# Editing a minibinder against a C-deglycosylation enzyme

The target was the beta subunit of a bacterial C-deglycosylation enzyme.

Target sequence: MLEEQLIQAAGFRNVGDDAGAPTGFQLRIRSPYYRGLWGSLIDKPTVTVDGEVFDGAGIRWTLPTGDYSFAELQASVDARWPMDAPAVLTVPRAGGLAPGIHDVTLELRLRMSYIPEELQPSIWTTTRKAVIVK

Starting minibinder sequence: PSLEEVKEKLEKLVDEMIEIAKRGGSLEEFFKVFDKFQDIVDKYYARLSKLTYGVSLVKKSLESGRLPRVQILRNLKKAIKAVQ

Co-folded model of the target and the binder:
């Protein structure tokens, strides 16, 4: 693997509607792969913050090619994650995350066209401390 | 494009790979064609995931510094035809 840390320090933040409390949070992640990835190769991720698990089915992906639900991403023939641009994951959570330091874990699951289906997906797990400023 | 159009493109690329393997062409020449093939399988993975075994055998040959045996490529072509 080319990178040990996939989660970027920048872009870890709450998001929400203009009028109210946050409706979720975002993190930016780098691809661990040595070339661009088609969205069809991305399996469901897991994000864990301070022990609270967020299933990837509800996580939205923003890529240079567009913004996708996980289902849209997986079915796409046009979504592309280049190796030199982060993906932005948007995780729904009413109220977002509290300001301060959080332990954030990403479990990223990728399929590879050169690995037999019964041996997939390939899994990368990375953890870091990241800060919500508010 | 329709699935049949994608399969036709993949079969043409396999035919190119077979020709290179039969005449003993360079690994570099072969890899350029294989890279195009692999990119299509990646792009349409939701429909083409059953091709991964055959693709893995081609990749294994290239990693060992050899062109794949023609029979590996013929089997890959058969697998493409079987995709529904």
């Amino acid at each position: 693997m080319l990178e040990e840390q996939l989660i970027q320090a920048a872009g870890f933040r709450n998001v929400g509607d203009d009028a109210g409390a946050p409706t979720g949070f975002q993190l930016r992640i780098r691809s661990p792969y040595y070339r661009g990835l088609w969205g069809s190769l991305i399996d469901k991720p897991t994000v864990t913050v301070d022990g609270e698990v967020f299933d990837g089915a509800g996580i939205r992906w923003t890529l240079p090619t567009g913004d996708y639900s996980f289902a849209e991403l997986q079915a796409s023939v046009d979504a592309r994650w280049p190796m030199d641009a982060p993906a932005v994951l948007t995780v729904p959570r009413a109220g977002g995350l509290a300001p301060g330091i959080h332990d954030v874990t990403l479990e990223l699951r990728l399929r590879m066209s050169y690995i037999p289906e019964e041996l997939q997906p390939s899994i990368w797990t990375t953890t870091r401390k990241a800060v919500i400023v508010k | 494009p329709s699935l049949e159009e994608v399969k036709e493109k993949l079969e043409k690329l396999v035919d190119e790979m077979i020709e290179i393997a039969k005449r003993g062409g360079s690994l570099e020449e072969f890899f350029k064609v294989f890279d195009k093939f692999q990119d299509i399988v990646d792009k349409y993975y939701a429909r083409l995931s059953k091709l991964t075994y055959g693709v893995s055998l081609v990749k294994k040959s290239l990693e060992s510094g050899r062109l794949p045996r023609v029979q590996i490529l013929r089997n890959l072509k058969k697998a493409i035809k079987a995709v529904q």

All structures and effects on binding described here were computational predictions, not measurements.

## Along the binder's second helix

The first design changed binder lysine 50 to methionine. The lysine only grazed target Glu117. With this edit, the binder was predicted to bind no differently. Met50 made no lasting contact, suggesting that the position contributed little, and the starting sequence remained the current lead.

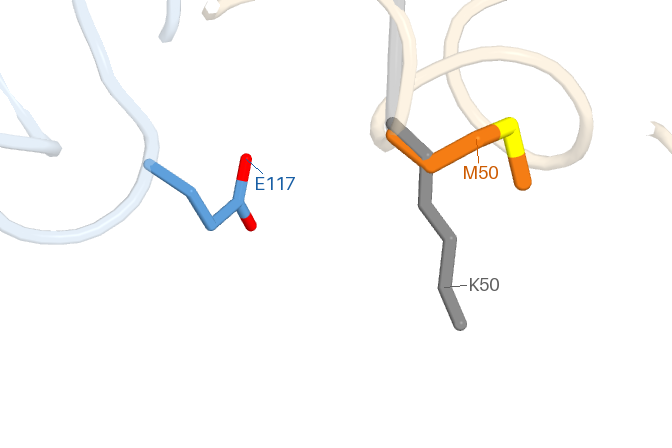
Binder lysine 50 (gray) to methionine (orange), with target Glu117 in blue. Dashes in these pictures mark polar contacts in a single prediction; a bond that most other predictions lack is treated as absent in the text.

Next came binder aspartate 39 to phenylalanine. The aspartate lay against target Trp38 and hydrogen-bonded to it. The edit was expected to weaken binding and was dropped. The binder could not be placed reliably, perhaps because a phenylalanine side chain cannot replace that hydrogen bond.

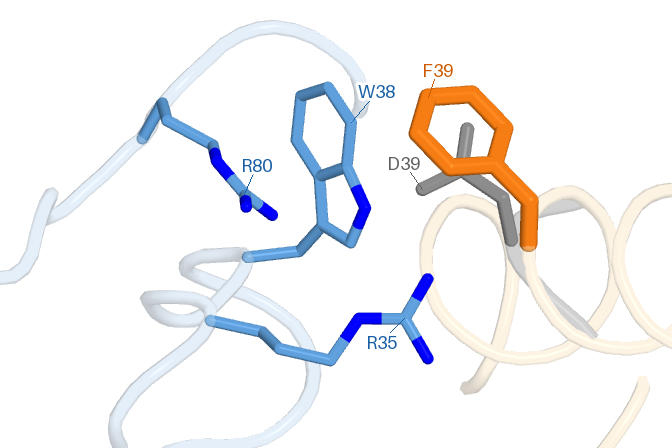
Aspartate 39 to phenylalanine, with target Arg35, Trp38 and Arg80.

Binder lysine 43 to arginine altered a residue that rested on target Trp38 and Val77 while its backbone hydrogen-bonded to Ser40. Carrying arginine, the binder formed a stronger predicted interaction and became the current lead. Arg43 kept those contacts, adding a hydrogen bond to the target's Val77 backbone and a salt bridge with Asp78. Its broad, charged guanidinium group probably reached both partners more readily than lysine's single amine.

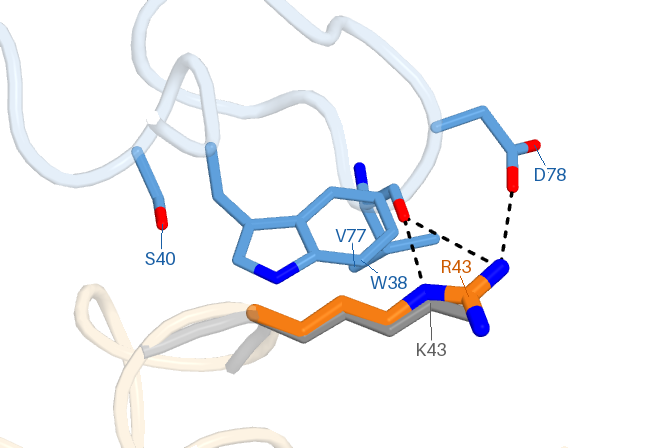
Lysine 43 to arginine, with target Trp38, Ser40, Val77 and Asp78.

Binder aspartate 35 to glutamate lengthened a side chain that, in the current lead, only brushed target Arg35. Predicted affinity held steady, and the edit was not kept. Glu35 made the same marginal contact, so the extra reach apparently offered nothing.

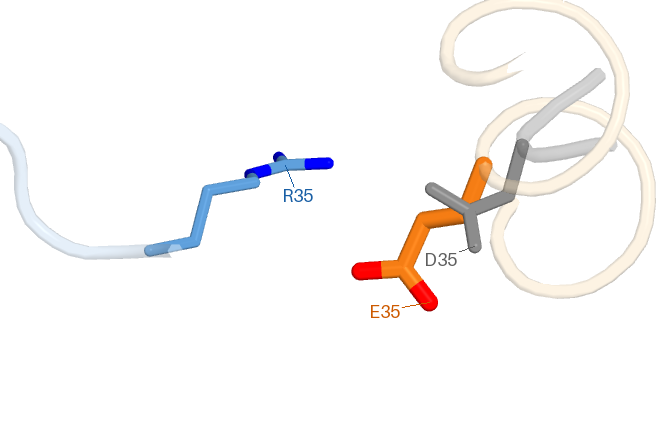
Aspartate 35 to glutamate, beside target Arg35.

## Around target Ser40 and out to Tyr114

Binder tyrosine 45 to serine removed a ring that lay across target Ser40, Leu41 and Arg111 and hydrogen-bonded to Gln120. Modelled binding deteriorated relative to the current lead. Ser45 made only a hydrogen bond to target Ser40, and contacts shifted at binder Val41 and Thr52. Serine was probably too small to cover the same surface.

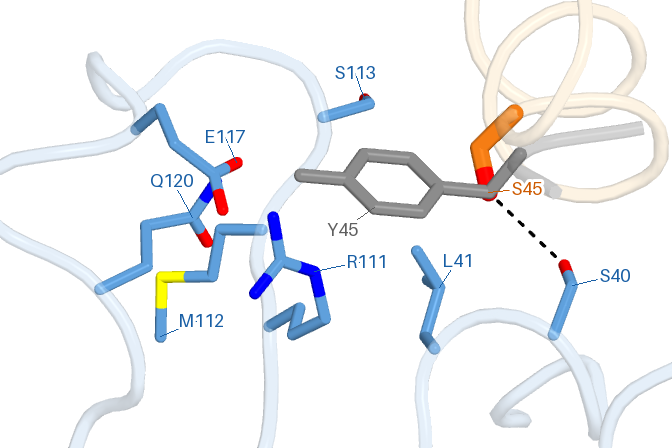
Tyrosine 45 to serine, with target Ser40, Leu41, Arg111 and Gln120.

Binder arginine 43 to tryptophan replaced the residue engaging target Trp38, Ser40, Val77 and Asp78. This made the binder bind far worse in the prediction, and no dependable pose emerged. A bulky, neutral indole cannot form the salt bridge and may also have fitted poorly.

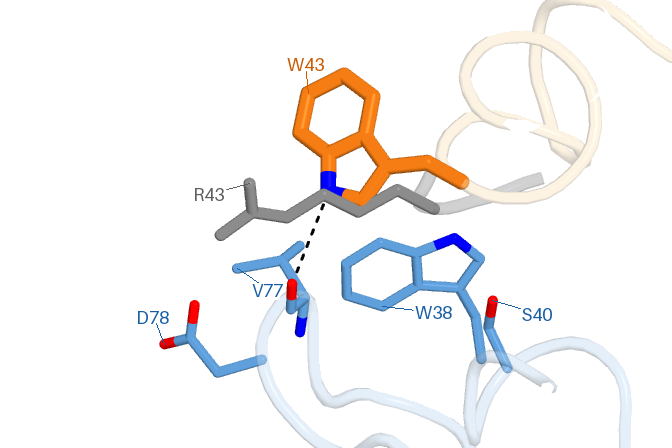
Arginine 43 to tryptophan, with target Trp38, Ser40, Val77 and Asp78.

One design combined binder aspartate 39 to asparagine, alanine 46 to aspartate and serine 56 to asparagine. Asp39 had hydrogen-bonded to target Trp38, Ala46 had skimmed target Ser40 and Gln74, and Ser56 had rested on target Tyr114 and Pro116. Together, the edits were expected to weaken binding greatly. The binder's placement was uncertain, and no single edit could be blamed.

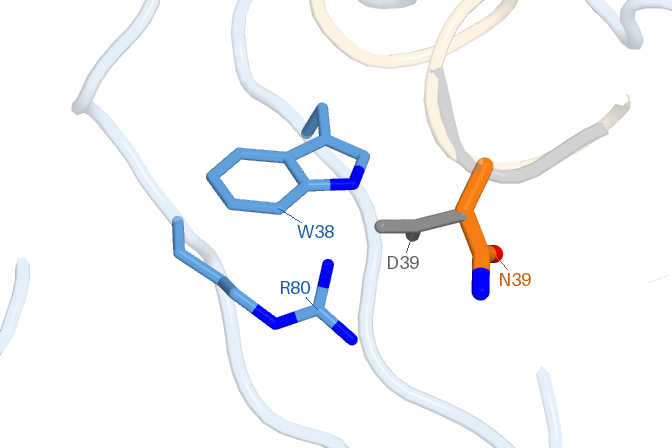
Aspartate 39 to asparagine, overlaid on the earlier pose, with target Trp38 and Arg80.

Binder serine 56 to asparagine then appeared alone, at the contact with target Tyr114 and Pro116. Carrying it, the binder formed a predicted interaction about equal to that of the current lead, which stayed in place. Asn56 touched target Pro116 and hydrogen-bonded to the Tyr114 backbone. This tolerance suggested that the preceding loss involved position 39, position 46 or the combination.

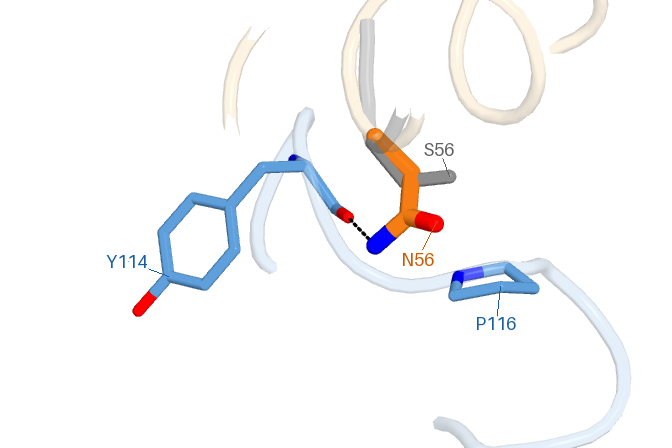
Serine 56 to asparagine, with target Tyr114 and Pro116.

Another design changed binder tyrosine 44 to methionine, tyrosine 45 to threonine and lysine 59 to leucine. Tyr44 had touched target Val77, Tyr45 the target patch around Leu41, and Lys59 target Tyr114. With all three edits, predicted affinity fell sharply, leaving no trustworthy pose. Losing the Tyr45 ring plausibly contributed, given the serine result, but the effects could not be separated.

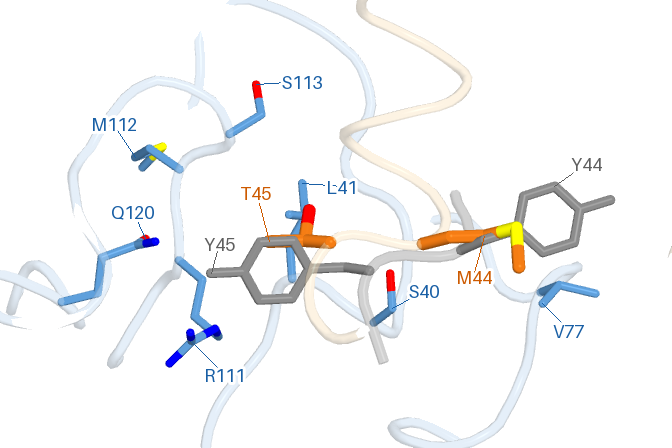
Tyrosine 45 to threonine and tyrosine 44 to methionine, with target Leu41, Val77, Arg111 and Gln120.

Binder arginine 43 to asparagine put a short amide at the contact with target Trp38, Ser40, Val77 and Asp78. Computed binding deteriorated severely, and the complex had no reliable arrangement. Polarity alone seemed insufficient without arginine's length and charge.

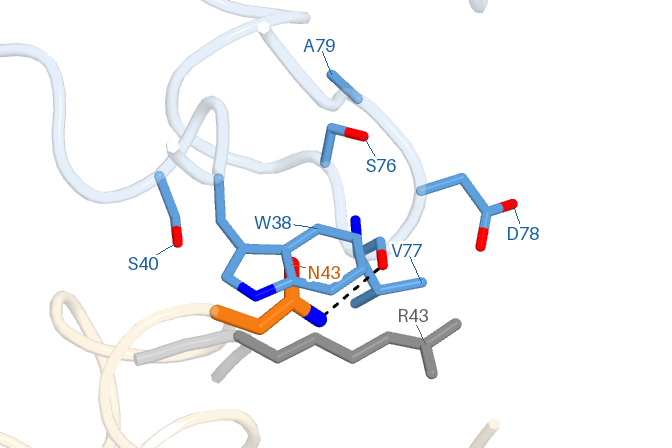
Arginine 43 to asparagine, with target Trp38, Ser40, Val77 and Asp78.

## Target Trp38 and the Ser113 loop

Binder aspartate 39 to serine came with valine 55 to isoleucine and lysine 59 to tyrosine. Asp39 had bonded to target Trp38, Val55 had met target Ser113 and Tyr114, and Lys59 had also met Tyr114. These edits were predicted to make the binder bind worse. Ser39 scarcely reached target Trp38. Ile55 and Tyr59 both touched target Tyr114, but position 55 lost its Ser113 contact and binder Ser56 lost its Tyr114 contact. The missing Trp38 hydrogen bond was one of several possible causes.

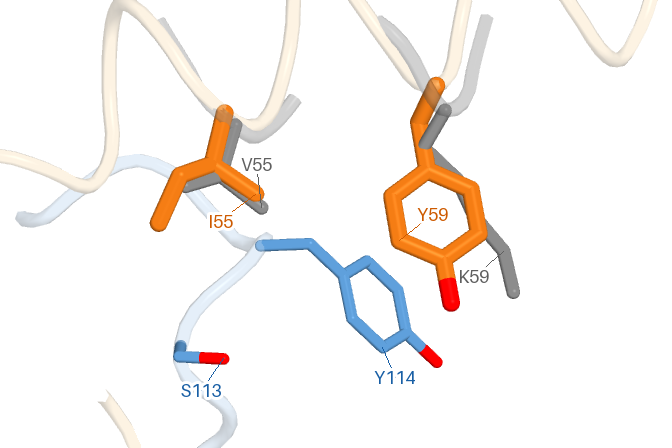
Valine 55 to isoleucine and lysine 59 to tyrosine, with target Ser113 and Tyr114.

Binder aspartate 39 to histidine changed only the hydrogen-bond partner of target Trp38. The edit was expected to weaken binding greatly. No pose was secure enough to interpret, but together with the phenylalanine result, this suggested that a compact carboxylate suited the site better than a ring.

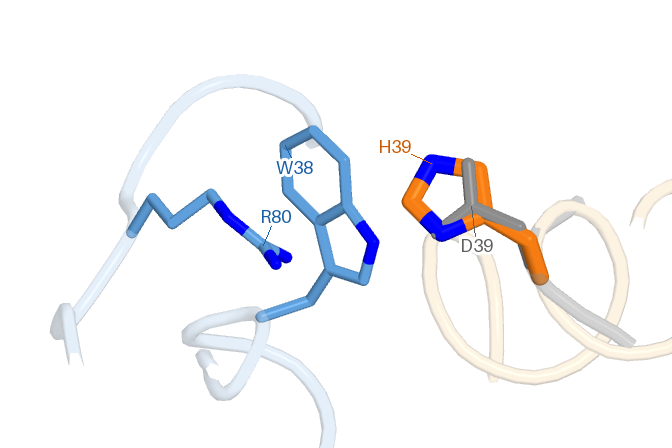
Aspartate 39 to histidine, overlaid on the earlier pose, with target Trp38 and Arg80.

Binder aspartate 42 to alanine trimmed a residue that touched target Leu41 and hydrogen-bonded to Ser113 and, through its own backbone, to Ser40. Carrying alanine, the binder formed a far stronger predicted interaction and became the current lead. Ala42 kept the Ser40 and Leu41 contacts. The backbone of binder Gln38 gained a hydrogen bond to target Ser113, and binder Ser49 settled against target Glu117, although binder Ser56 left target Tyr114. Stripping water from a carboxylate is costly, and the aspartate's hydrogen bond may not have repaid that cost.

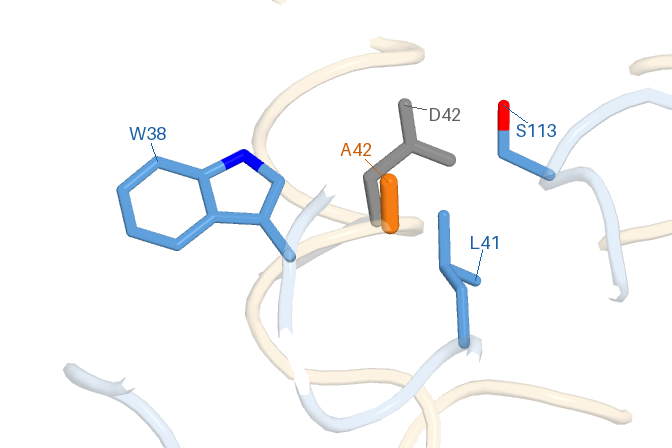
Aspartate 42 to alanine, with target Trp38, Leu41 and Ser113.

Binder threonine 52 to serine removed a methyl group from a residue that leaned on target Ser113 and hydrogen-bonded to the Glu117 backbone. Predicted affinity held steady, so threonine stayed. Ser52 bonded to the target's Ile115 backbone instead, and binder Tyr45 picked up contact with target Ser113, apparently an even exchange.

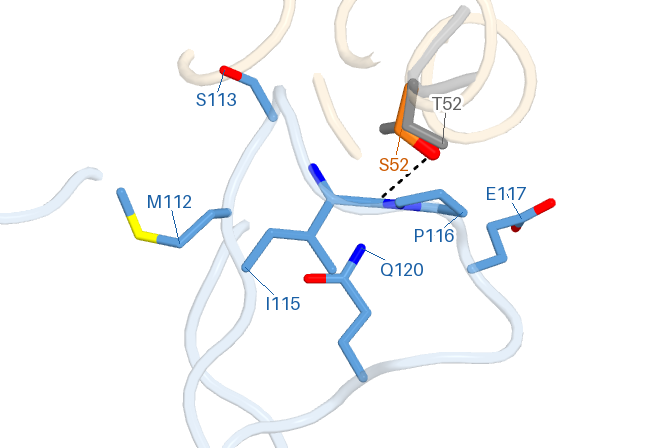
Threonine 52 to serine, with target Ser113, Ile115 and Glu117.

## Across the site, from target Val77 to Glu117

The next design joined binder arginine 43 to lysine, tyrosine 44 to asparagine and serine 49 to aspartate. Arg43 had held its network around target Trp38 and Asp78, Tyr44 had touched target Val77, and Ser49 had touched and hydrogen-bonded to target Glu117. Modelled binding deteriorated sharply, with no convincing placement. The design undid an earlier gain, removed a ring and may have set two negative charges together, but each edit's share was unknown.

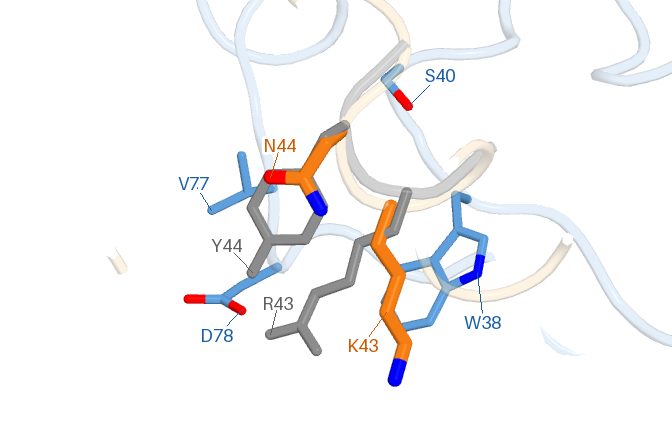
Arginine 43 to lysine and tyrosine 44 to asparagine, overlaid on the earlier pose, with target Trp38, Val77 and Asp78.

Binder tyrosine 45 to leucine replaced the ring contacting target Ser40, Leu41, Arg111 and Gln120. The edit made the binder bind far worse in the prediction. Leu45 still met target Leu41 and Arg111 but lost Ser40 and the Gln120 hydrogen bond. Since neither serine nor leucine sufficed, the site probably favored tyrosine's combination of a broad ring and a distant hydroxyl.

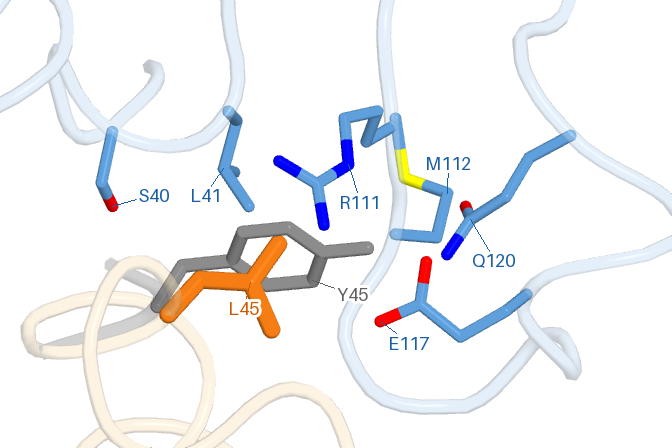
Tyrosine 45 to leucine, with target Ser40, Leu41, Arg111 and Gln120.

Binder proline 1 to serine, glutamine 38 to aspartate and threonine 52 to serine came together. Pro1 had no persistent contact, Gln38 had hydrogen-bonded to target Ser113 through backbone and side chain, and Thr52 had engaged target Ser113 and Glu117. The set was expected to improve binding, and all three edits entered the current lead. Ser1 made no stable contact, Asp38 bonded to target Ser113, and Ser52 bonded to the target's Ile115 backbone. Binder Tyr45 gained contact with target Ser113, while binder Ala42, Ser49 and Val55 each lost some packing. These contacts did not explain the gain, and Ser52 alone had been neutral.

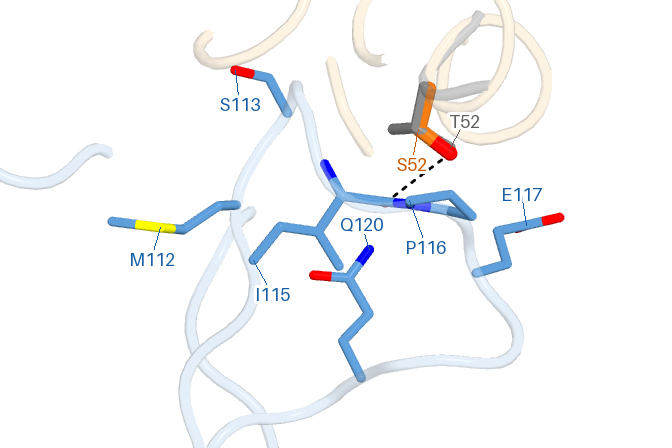
Threonine 52 to serine, with target Ser113, Ile115, Pro116 and Glu117.

Binder aspartate 38 to asparagine neutralized a hydrogen-bond partner of target Ser113. Carrying it, the binder formed a predicted interaction that roughly matched that of the current lead, so aspartate stayed. Asn38 kept the bond, and binder Ala46 gained contact with target Ala75. Charge at position 38 therefore seemed dispensable.

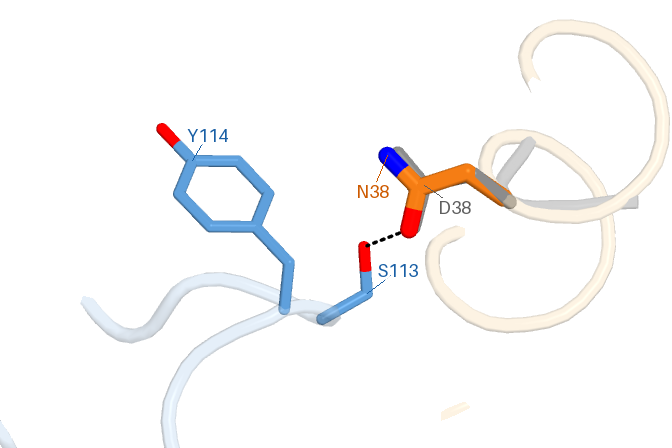
Aspartate 38 to asparagine, with target Ser113 and Tyr114.

## The whole interface

The best design carried proline 1 to serine, glutamine 38 to aspartate, aspartate 42 to alanine, lysine 43 to arginine and threonine 52 to serine. Its interface was confidently modelled, and it was predicted to bind far better than the start.

Final sequence: SSLEEVKEKLEKLVDEMIEIAKRGGSLEEFFKVFDKFDDIVARYYARLSKLSYGVSLVKKSLESGRLPRVQILRNLKKAIKAVQ

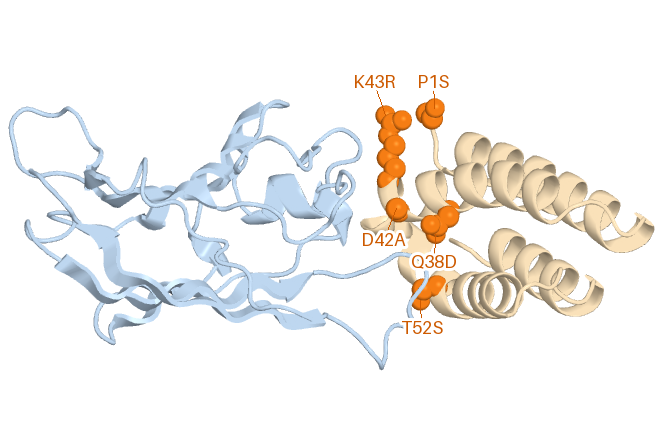
The final complex, with the target pale blue, the binder pale orange and side chains that differ from the start as orange spheres.

The predictions favored an interface carried by the binder's second helix, especially positions 39, 42, 43 and 45. They preferred aspartate at 39 to hydrogen-bond with target Trp38, and a small, uncharged alanine at 42 near target Ser40. At 43 they favored arginine, reaching target Val77 and Asp78, and at 45 tyrosine, covering target Leu41 and Arg111 while bonding to Gln120.

There was more latitude along the target's Ser113 loop, where aspartate or asparagine served at binder position 38, serine or threonine at 52, and serine or asparagine at 56. The edits at 35 and 50 made little difference. The predictions argued against rings at 39, aspartate at 42, neutral replacements at 43 and smaller, nonaromatic side chains at 45.